Side-chain choices in a minibinder against a DUF4325 protein

The target is a DUF4325 domain-containing protein from Alphaproteobacteria.

Target sequence: MTTSINIARDYTPYPGGRYPEDGKGNGTTFREKFLLPIIREGKTADVVLDGAAGYPSSFLDEAFAGLVRNEGFTPEQVLAAFHFVATQPGFGRFILLVEDFIRKASPEGARTRGH

Starting minibinder: MKDEQKELKKIFIDAYLKGKTKEEKQQLAQKNFFAYAPGLPDELFAAADKLYDVVLKLIAKPDEKTKQEAIEELSGFPEMLEVLKAVIKVIEEN

Co-folded model of the target and the binder:
């Protein structure tokens, strides 16, 4: 059975920012509460993007590429675990962005802490 | 490009002035931005998305360090930096 995560319904219709100090809809909180439990157990999930106001790049990067950078998963593991679903016009752009962020992420210290 | 700058200024300044809390300002900014920006060409959208990200950070924490970091992050995007500076001025006046 594949889990379904609807970001707008299950978390917030206003995802944004990287860290808790950026706001309630930040990517770190989302990663920890919704993504880590799935990927650590070797499960998969559909991630439904529809219903949100939109997806700032900082949210997508911190939530999903943060699995690579901060948690040490490979891009391949993250892409295998999470299948993005978007049916709203224009939302396909967010799938392309988040997949690009995941593929380009590195788990080593090529980047500064938490930026 | 100049029309896009004017629209982005309006989007963020209207959201800042109309929202009563930091959260409301951020939610209005997001709603207004994503009603407009996905219609932009890909490279302009990427630049506008960076602008949007730094504006959210400024709304959350409008201190001098955050302002300087936002300016530095947009230094490669002069048109977006112009929008940012207009938003900063409104934040400082309100």
């Amino acid at each position: 059975m594949t889990t379904s995560i609807n970001i707008a319904r299950d978390y917030t219709p206003y995802p944004g920012g990287r860290y808790p100090e950026d706001g309630k809809g930040n990517g770190t909180t989302f990663r920890e509460k919704f993504l880590l439990p799935i990927i650590r157990e070797g499960k998969t999930a559909d991630v439904v993007l529809d219903g949100a106001a939109g997806y700032p790049s900082s949210f997508l990067d911190e939530a999903f590429a943060g699995l690579v950078r901060n948690e040490g998963f490979t891009p391949e593991q993250v892409l295998a675990a999470f299948h993005f679903v978007a049916t709203q016009p224009g939302f396909g752009r967010f799938i392309l962005l988040v997949e690009d962020f995941i593929r380009k992420a590195s788990p080593e210290g090529a980047r500064t802490r938490g930026h | 490009m100049k029309d896009e700058q004017k629209e982005l200024k309006k989007i963020f300044i209207d959201a800042y002035l109309k929202g009563k809390t930091k959260e409301e300002k951020q939610q209005l900014a997001q709603k207004n931005f994503f009603a407009y920006a996905p219609g932009l060409p890909d490279e302009l959208f990427a630049a506008a998305d960076k602008l949007y990200d730094v504006v959210l950070k400024l709304i959350a924490k409008p201190d001098e360090k955050t302002k300087q970091e936002a300016i530095e992050e947009l230094s490669g995007f002069p048109e977006m930096l112009e929008v940012l500076k207009a938003v900063i001025k409104v934040i400082e006046e309100n």

All structures and outcomes here are computed, and none has been checked by experiment.

What happens when P38L replaces a proline in the binder's second helix with leucine? Predicted binding is greatly improved. Pro38 only grazes the target's Arg93, whereas Leu38 rests against Gly90, Phe91 and Phe94 and makes a backbone hydrogen bond to Arg93. The binder's Leu56 also picks up the target's Gly16. Leucine probably covers the aromatic patch better, and removing the proline ring may free the backbone. This variant becomes the incumbent, the design on which further edits are made.

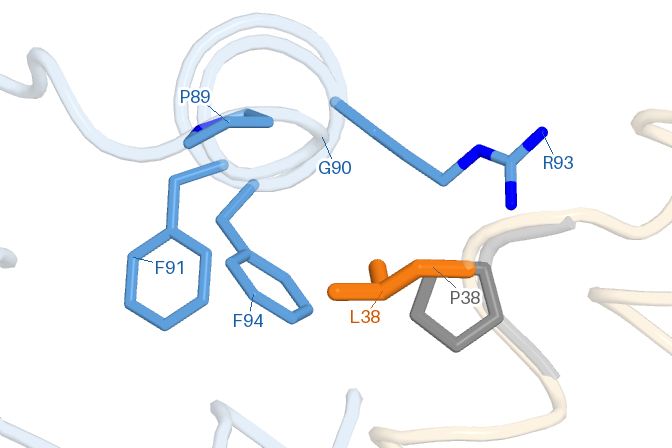
P38L, with the old side chain gray, the new one orange and target residues, including Gly90, Phe91, Arg93 and Phe94, blue. Dashes in these pictures mark polar contacts in a single prediction; the description keeps to bonds found in a majority of the models.

How does Y52R, in the third helix, fare? It is predicted to bind far worse and is dropped. The binder's Tyr52 lies against the target's Pro56, a largely nonpolar contact that a charged arginine would plausibly serve poorly. The variant cannot be placed reliably on the target, so its own contacts are unknown.

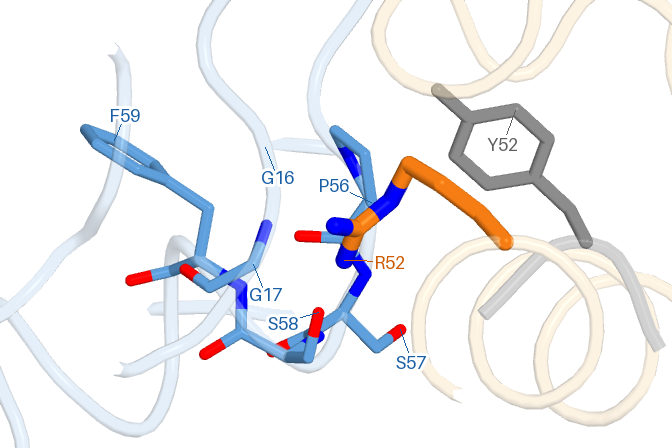
Y52R laid onto the earlier design's pose, near the target's Gly16, Pro56, Ser57 and Ser58.

Next door, what does D53S do? Predicted binding is essentially unchanged, and Asp53 stays. The aspartate hydrogen-bonds to the target's Ser58, while serine finds no lasting partner. The binder also loses the salt bridge from Glu23 to the target's Lys24, and its Leu56 leaves Gly16. Apparently a contact can be visible in a model without contributing much.

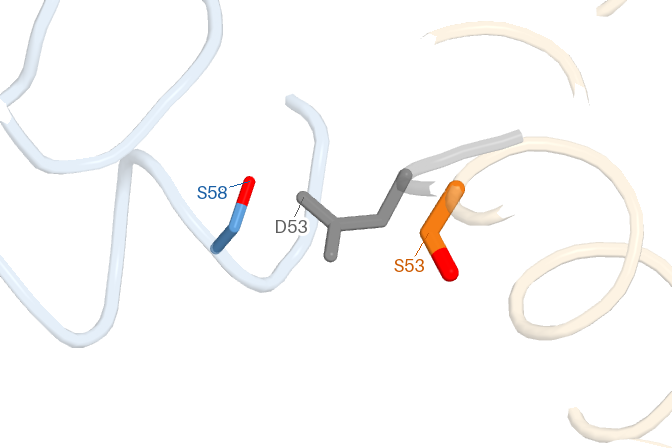
D53S beside the target's Ser58.

Can leucine stand in for an aromatic ring in the third helix, as in F45L? The edit is predicted to impair binding and is set aside. The binder's Phe45 spans the target's Arg93 and Leu97, but leucine reaches only Arg93. Size seems to matter here as well as hydrophobicity.

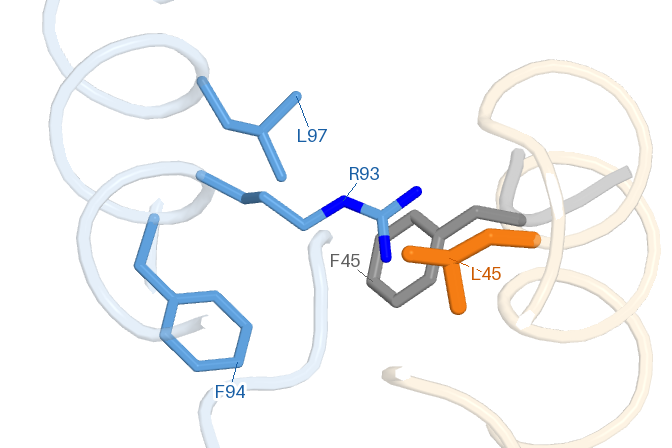
F45L with the target's Arg93, Phe94 and Leu97.

What if Q27K puts a positive charge on the second helix? The variant underperforms in silico, so Gln27 remains. Both side chains lie against the target's Tyr14, and the contacts do not explain the difference.

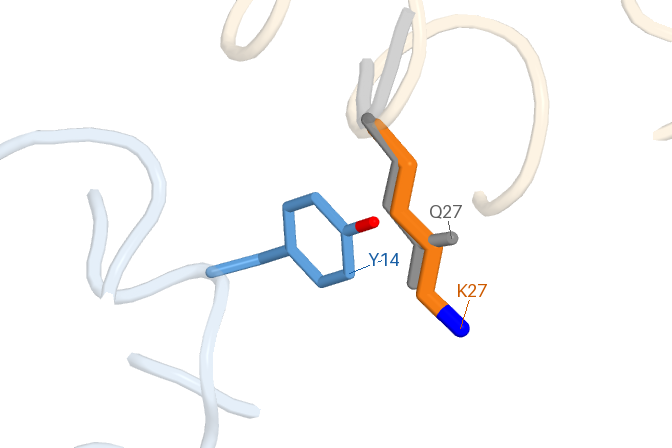
Q27K next to the target's Tyr14.

What follows when D42W exchanges a small acid in the third helix for tryptophan? Predicted binding is sharply reduced, and the incumbent stands. The binder's Asp42 forms a salt bridge with the target's Arg93. Tryptophan holds no consistent contact, and the binder shifts on the target. Lost charge pairing and added bulk could both contribute.

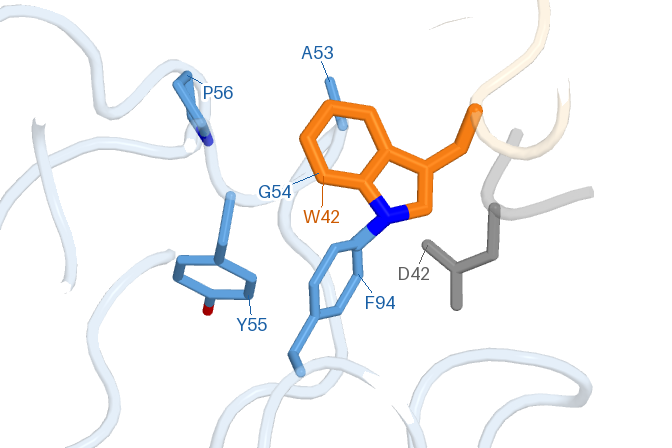
D42W, with the old binder laid onto the new pose and the target's Ala53, Gly54, Tyr55, Pro56 and Phe94 drawn.

And with a smaller ring at that position, D42H? This is inferior by the score as well, though less severely, and is not kept. Histidine merely brushes the target's Arg93. It carries no negative charge to sustain the salt bridge, which suggests that bulk is only part of tryptophan's problem.

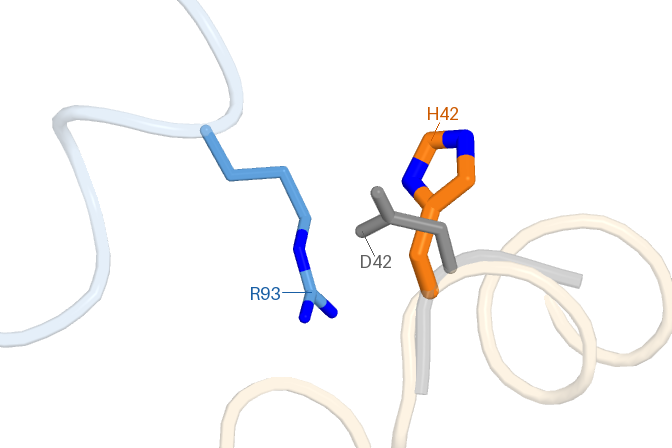
D42H beside the target's Arg93.

Back at binder position 45, how does the differently branched F45I compare? It is predicted to bind worse than the incumbent, and Phe45 stays. Like leucine, isoleucine touches the target's Arg93 but misses Leu97. The backbone hydrogen bond from the binder's Leu40 to Arg93 also disappears. Both aliphatic replacements point to the value of the ring's reach.

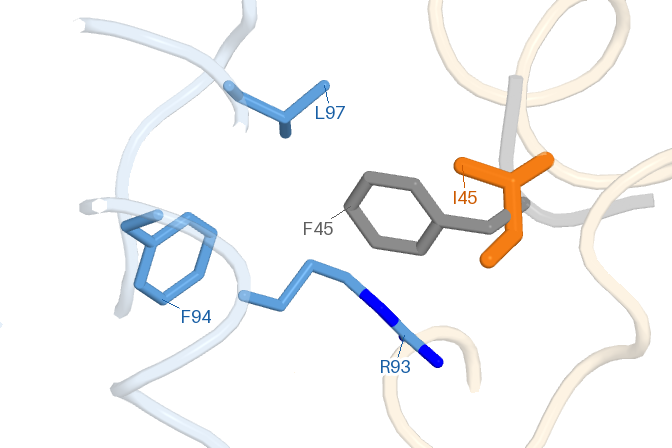
F45I among the target's Arg93, Phe94 and Leu97.

What comes of an aromatic side chain at binder position 27, with Q27F? The variant is far inferior by the score and is discarded. Phenylalanine meets the target's Tyr14 as glutamine does, but elsewhere the binder loses Glu23's salt bridge to Lys24, Gln30's hydrogen bond to the Gly54 backbone and Leu56's contact with Gly16. The rigid ring may disturb how the surrounding surface seats.

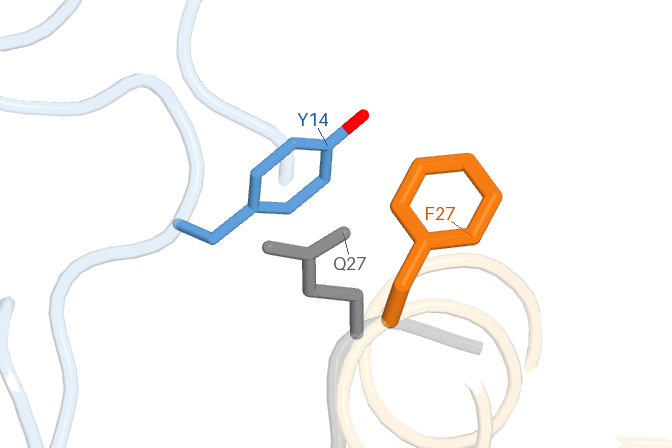
Q27F with the target's Tyr14.

Does it matter if D49N turns an acid in the third helix into its amide? Predicted binding is reduced, so Asp49 is retained. The aspartate nestles against the target's Ser57 and hydrogen-bonds to both its side chain and its backbone. Asparagine keeps only the backbone bond and leans on Pro56, while the binder's Asp53 gains a bond to the target's Ser58 backbone. A carboxylate, accepting hydrogen bonds at either oxygen, probably fits this serine better.

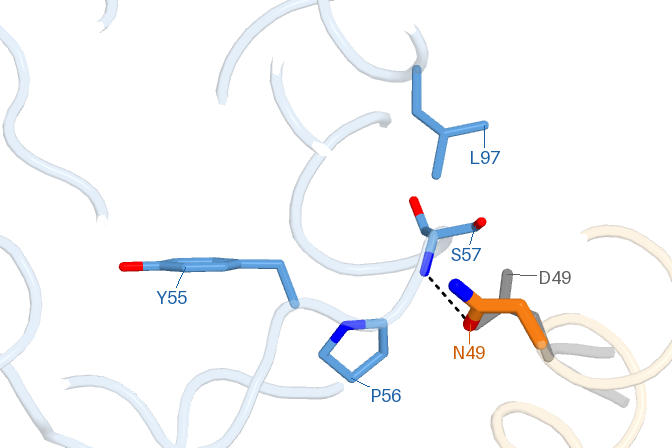
D49N near the target's Tyr55, Pro56, Ser57 and Leu97.

What is the effect of F34L, in the second helix? It is predicted to impair binding severely and goes no further. The binder's Phe34 covers the target's loop of Ala53, Gly54, Tyr55 and Pro56, along with Phe94. Leucine keeps Ala53 and Gly54 and finds Phe91, but gives up the rest. The binder's Gln30 also loses its hold on Ala53 and Gly54. Leucine appears too short to span this site.

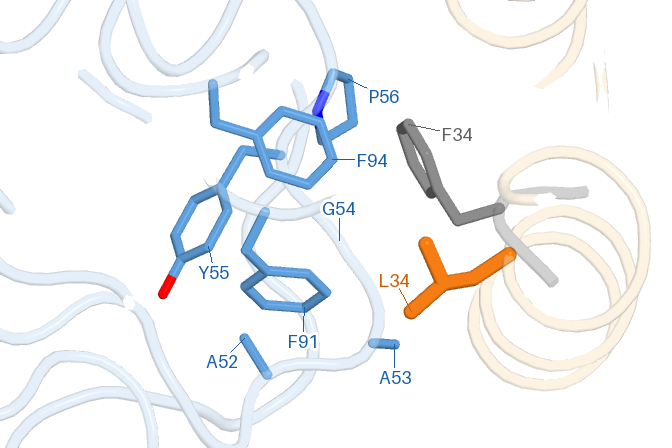
F34L with the target's Ala53, Gly54, Tyr55, Pro56, Phe91 and Phe94.

What about L40F, in the loop between the binder's second and third helices? It outperforms the incumbent in silico and takes its place. Either residue makes a backbone hydrogen bond to the target's Arg93, and the ring adds no target contact, so the interface offers no clear reason for the gain.

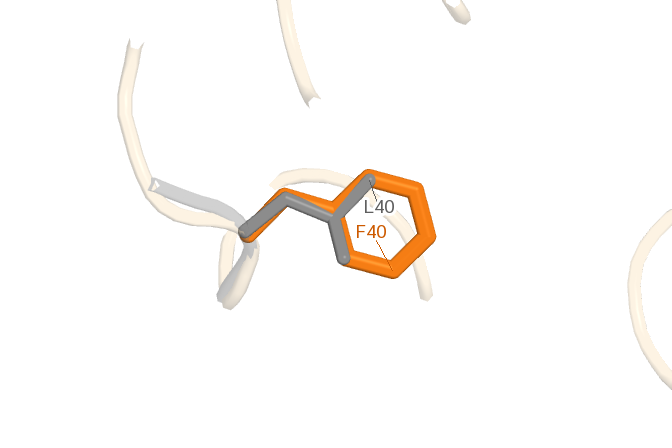
L40F, with no target residue near enough to be drawn.

With Leu38 and Phe40 in the binder, what does K31R do in the second helix? Predicted binding stays about level, and Lys31 is kept. Lysine scarcely reaches the target's Ala53, while arginine hydrogen-bonds to Tyr14, and the binder's Leu38 regains contact with the target's Gly90. The new bond may do little more than replace one to water.

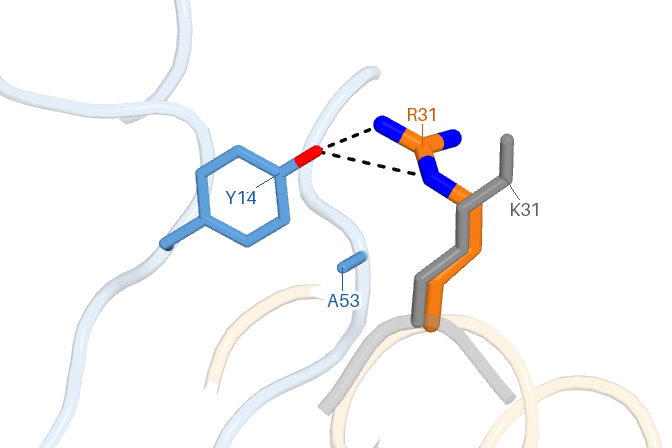
K31R near the target's Tyr14 and Ala53.

How does the third helix take K57H? The variant is neither superior nor inferior by the score, and the incumbent holds. Histidine hydrogen-bonds to the target's Asp22, which lysine hardly contacts, but the binder's Glu23 loses its salt bridge with the target's Lys24. These changes may cancel, or both may be minor.

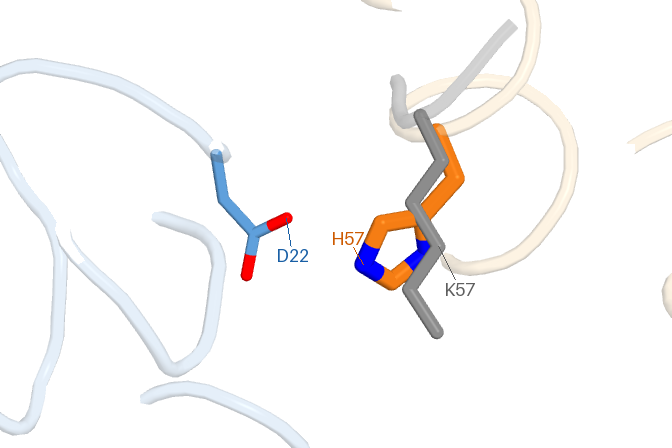
K57H beside the target's Asp22.

What does proline do at binder position 42, in D42P? It is predicted to bind worse, leaving Asp42 in place. The salt bridge to the target's Arg93 gives way to a glancing contact, and the binder's Leu38 loses its backbone hydrogen bond to that arginine. Every replacement tried here removes the negative charge, making that the likeliest shared cause.

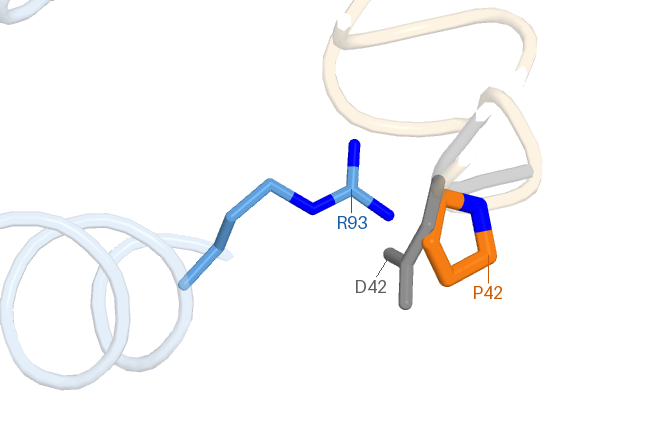
D42P with the target's Arg93.

Returning to binder position 52, how does Y52L fare? It is predicted to improve binding and is carried forward. Leucine sits on the target's Pro56 as tyrosine does. The binder's Gln30 shifts its packing from Ala53 to Pro56, its Leu38 meets Gly90, and its Ala60 meets Asp22. Taken with the arginine round, this suggests that a compact nonpolar side chain suits the proline and lets neighbouring surfaces settle closer.

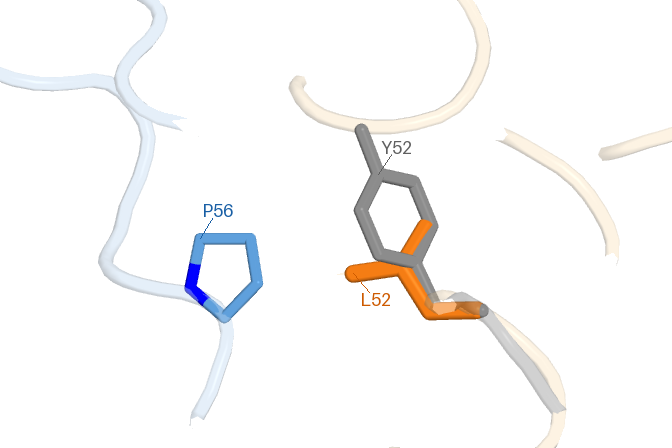
Y52L against the target's Pro56.

What happens when F34M trades a ring for a flexible chain? Predicted binding is about the same, and the binder keeps Phe34. Methionine reaches the same target residues, Ala53 through Pro56 and Phe94. Around it, the binder's Glu23, Lys31 and Phe45 gain packing, while its Gln30 loses the bond to Gly54 and its Leu38 leaves Gly90. Set beside the leucine round, this implies that reach matters more here than aromaticity.

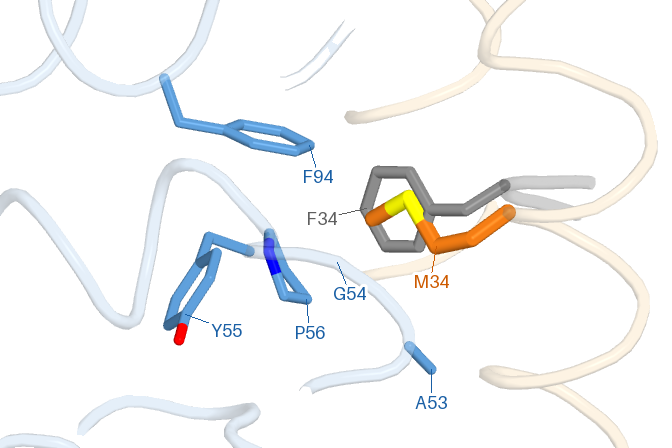
F34M with the target's Ala53, Gly54, Tyr55, Pro56 and Phe94.

And what of Q30I, which makes a polar position in the second helix nonpolar? The variant is superior by the score and becomes the incumbent. The binder's Gln30 touches the target's Tyr14 and Pro56 and hydrogen-bonds to the backbones of Pro15 and Gly54. Isoleucine keeps only Tyr14, but the binder's Lys31 now joins it on that ring, and its Leu56 returns to Gly16. Glutamine's bonds may not repay the cost of taking an amide out of water.

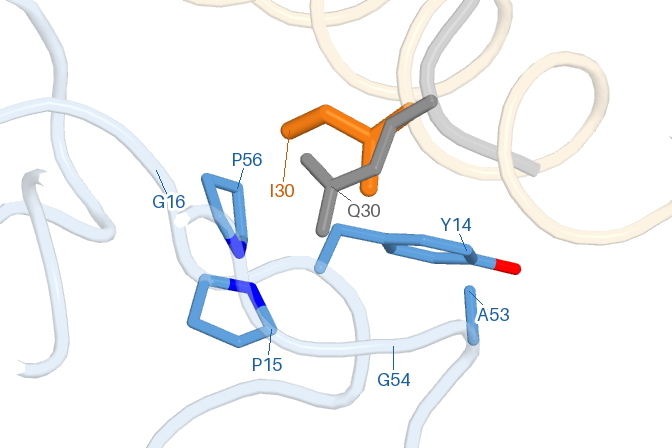
Q30I near the target's Tyr14, Pro15, Gly16, Gly54 and Pro56.

The best design of the series thus carries Q30I/P38L/L40F/Y52L and is predicted to bind far better than the start, with a confidently modelled interface.

Final sequence: MKDEQKELKKIFIDAYLKGKTKEEKQQLAIKNFFAYALGFPDELFAAADKLLDVVLKLIAKPDEKTKQEAIEELSGFPEMLEVLKAVIKVIEEN

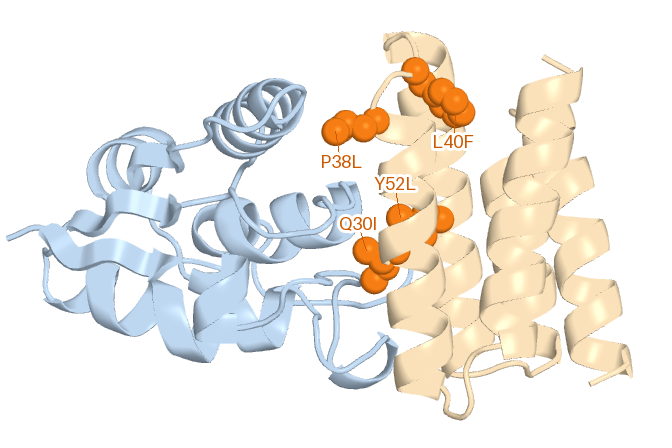
The final complex, with the target pale blue, the binder pale orange and the side chains that differ from the start as orange spheres.

What, then, does this target want from a binder? Around the target's Phe91, Arg93, Phe94 and Leu97, the predictions favor hydrophobic cover together with a charge partner for the arginine: leucine at binder position 38, phenylalanine at 45 and aspartate at 42. They also prefer phenylalanine at loop position 40, although only its backbone engages the target.

Along the target's stretch from Ala53 to Ser57, they favor a long nonpolar side chain at binder position 34, either phenylalanine or methionine, a compact leucine at 52 against Pro56, and aspartate at 49 to hydrogen-bond with Ser57. At the target's Tyr14, the preferred binder residues are isoleucine at 30 and glutamine at 27. Binder positions 31, 53 and 57 each tolerate the one alternative tried.

The largest predicted penalties come from arginine at 52, tryptophan at 42, phenylalanine at 27 and leucine at 34. The predictions also argue against other losses of the acid at 42, an amide at 49, lysine at 27 and smaller aliphatic side chains at 45.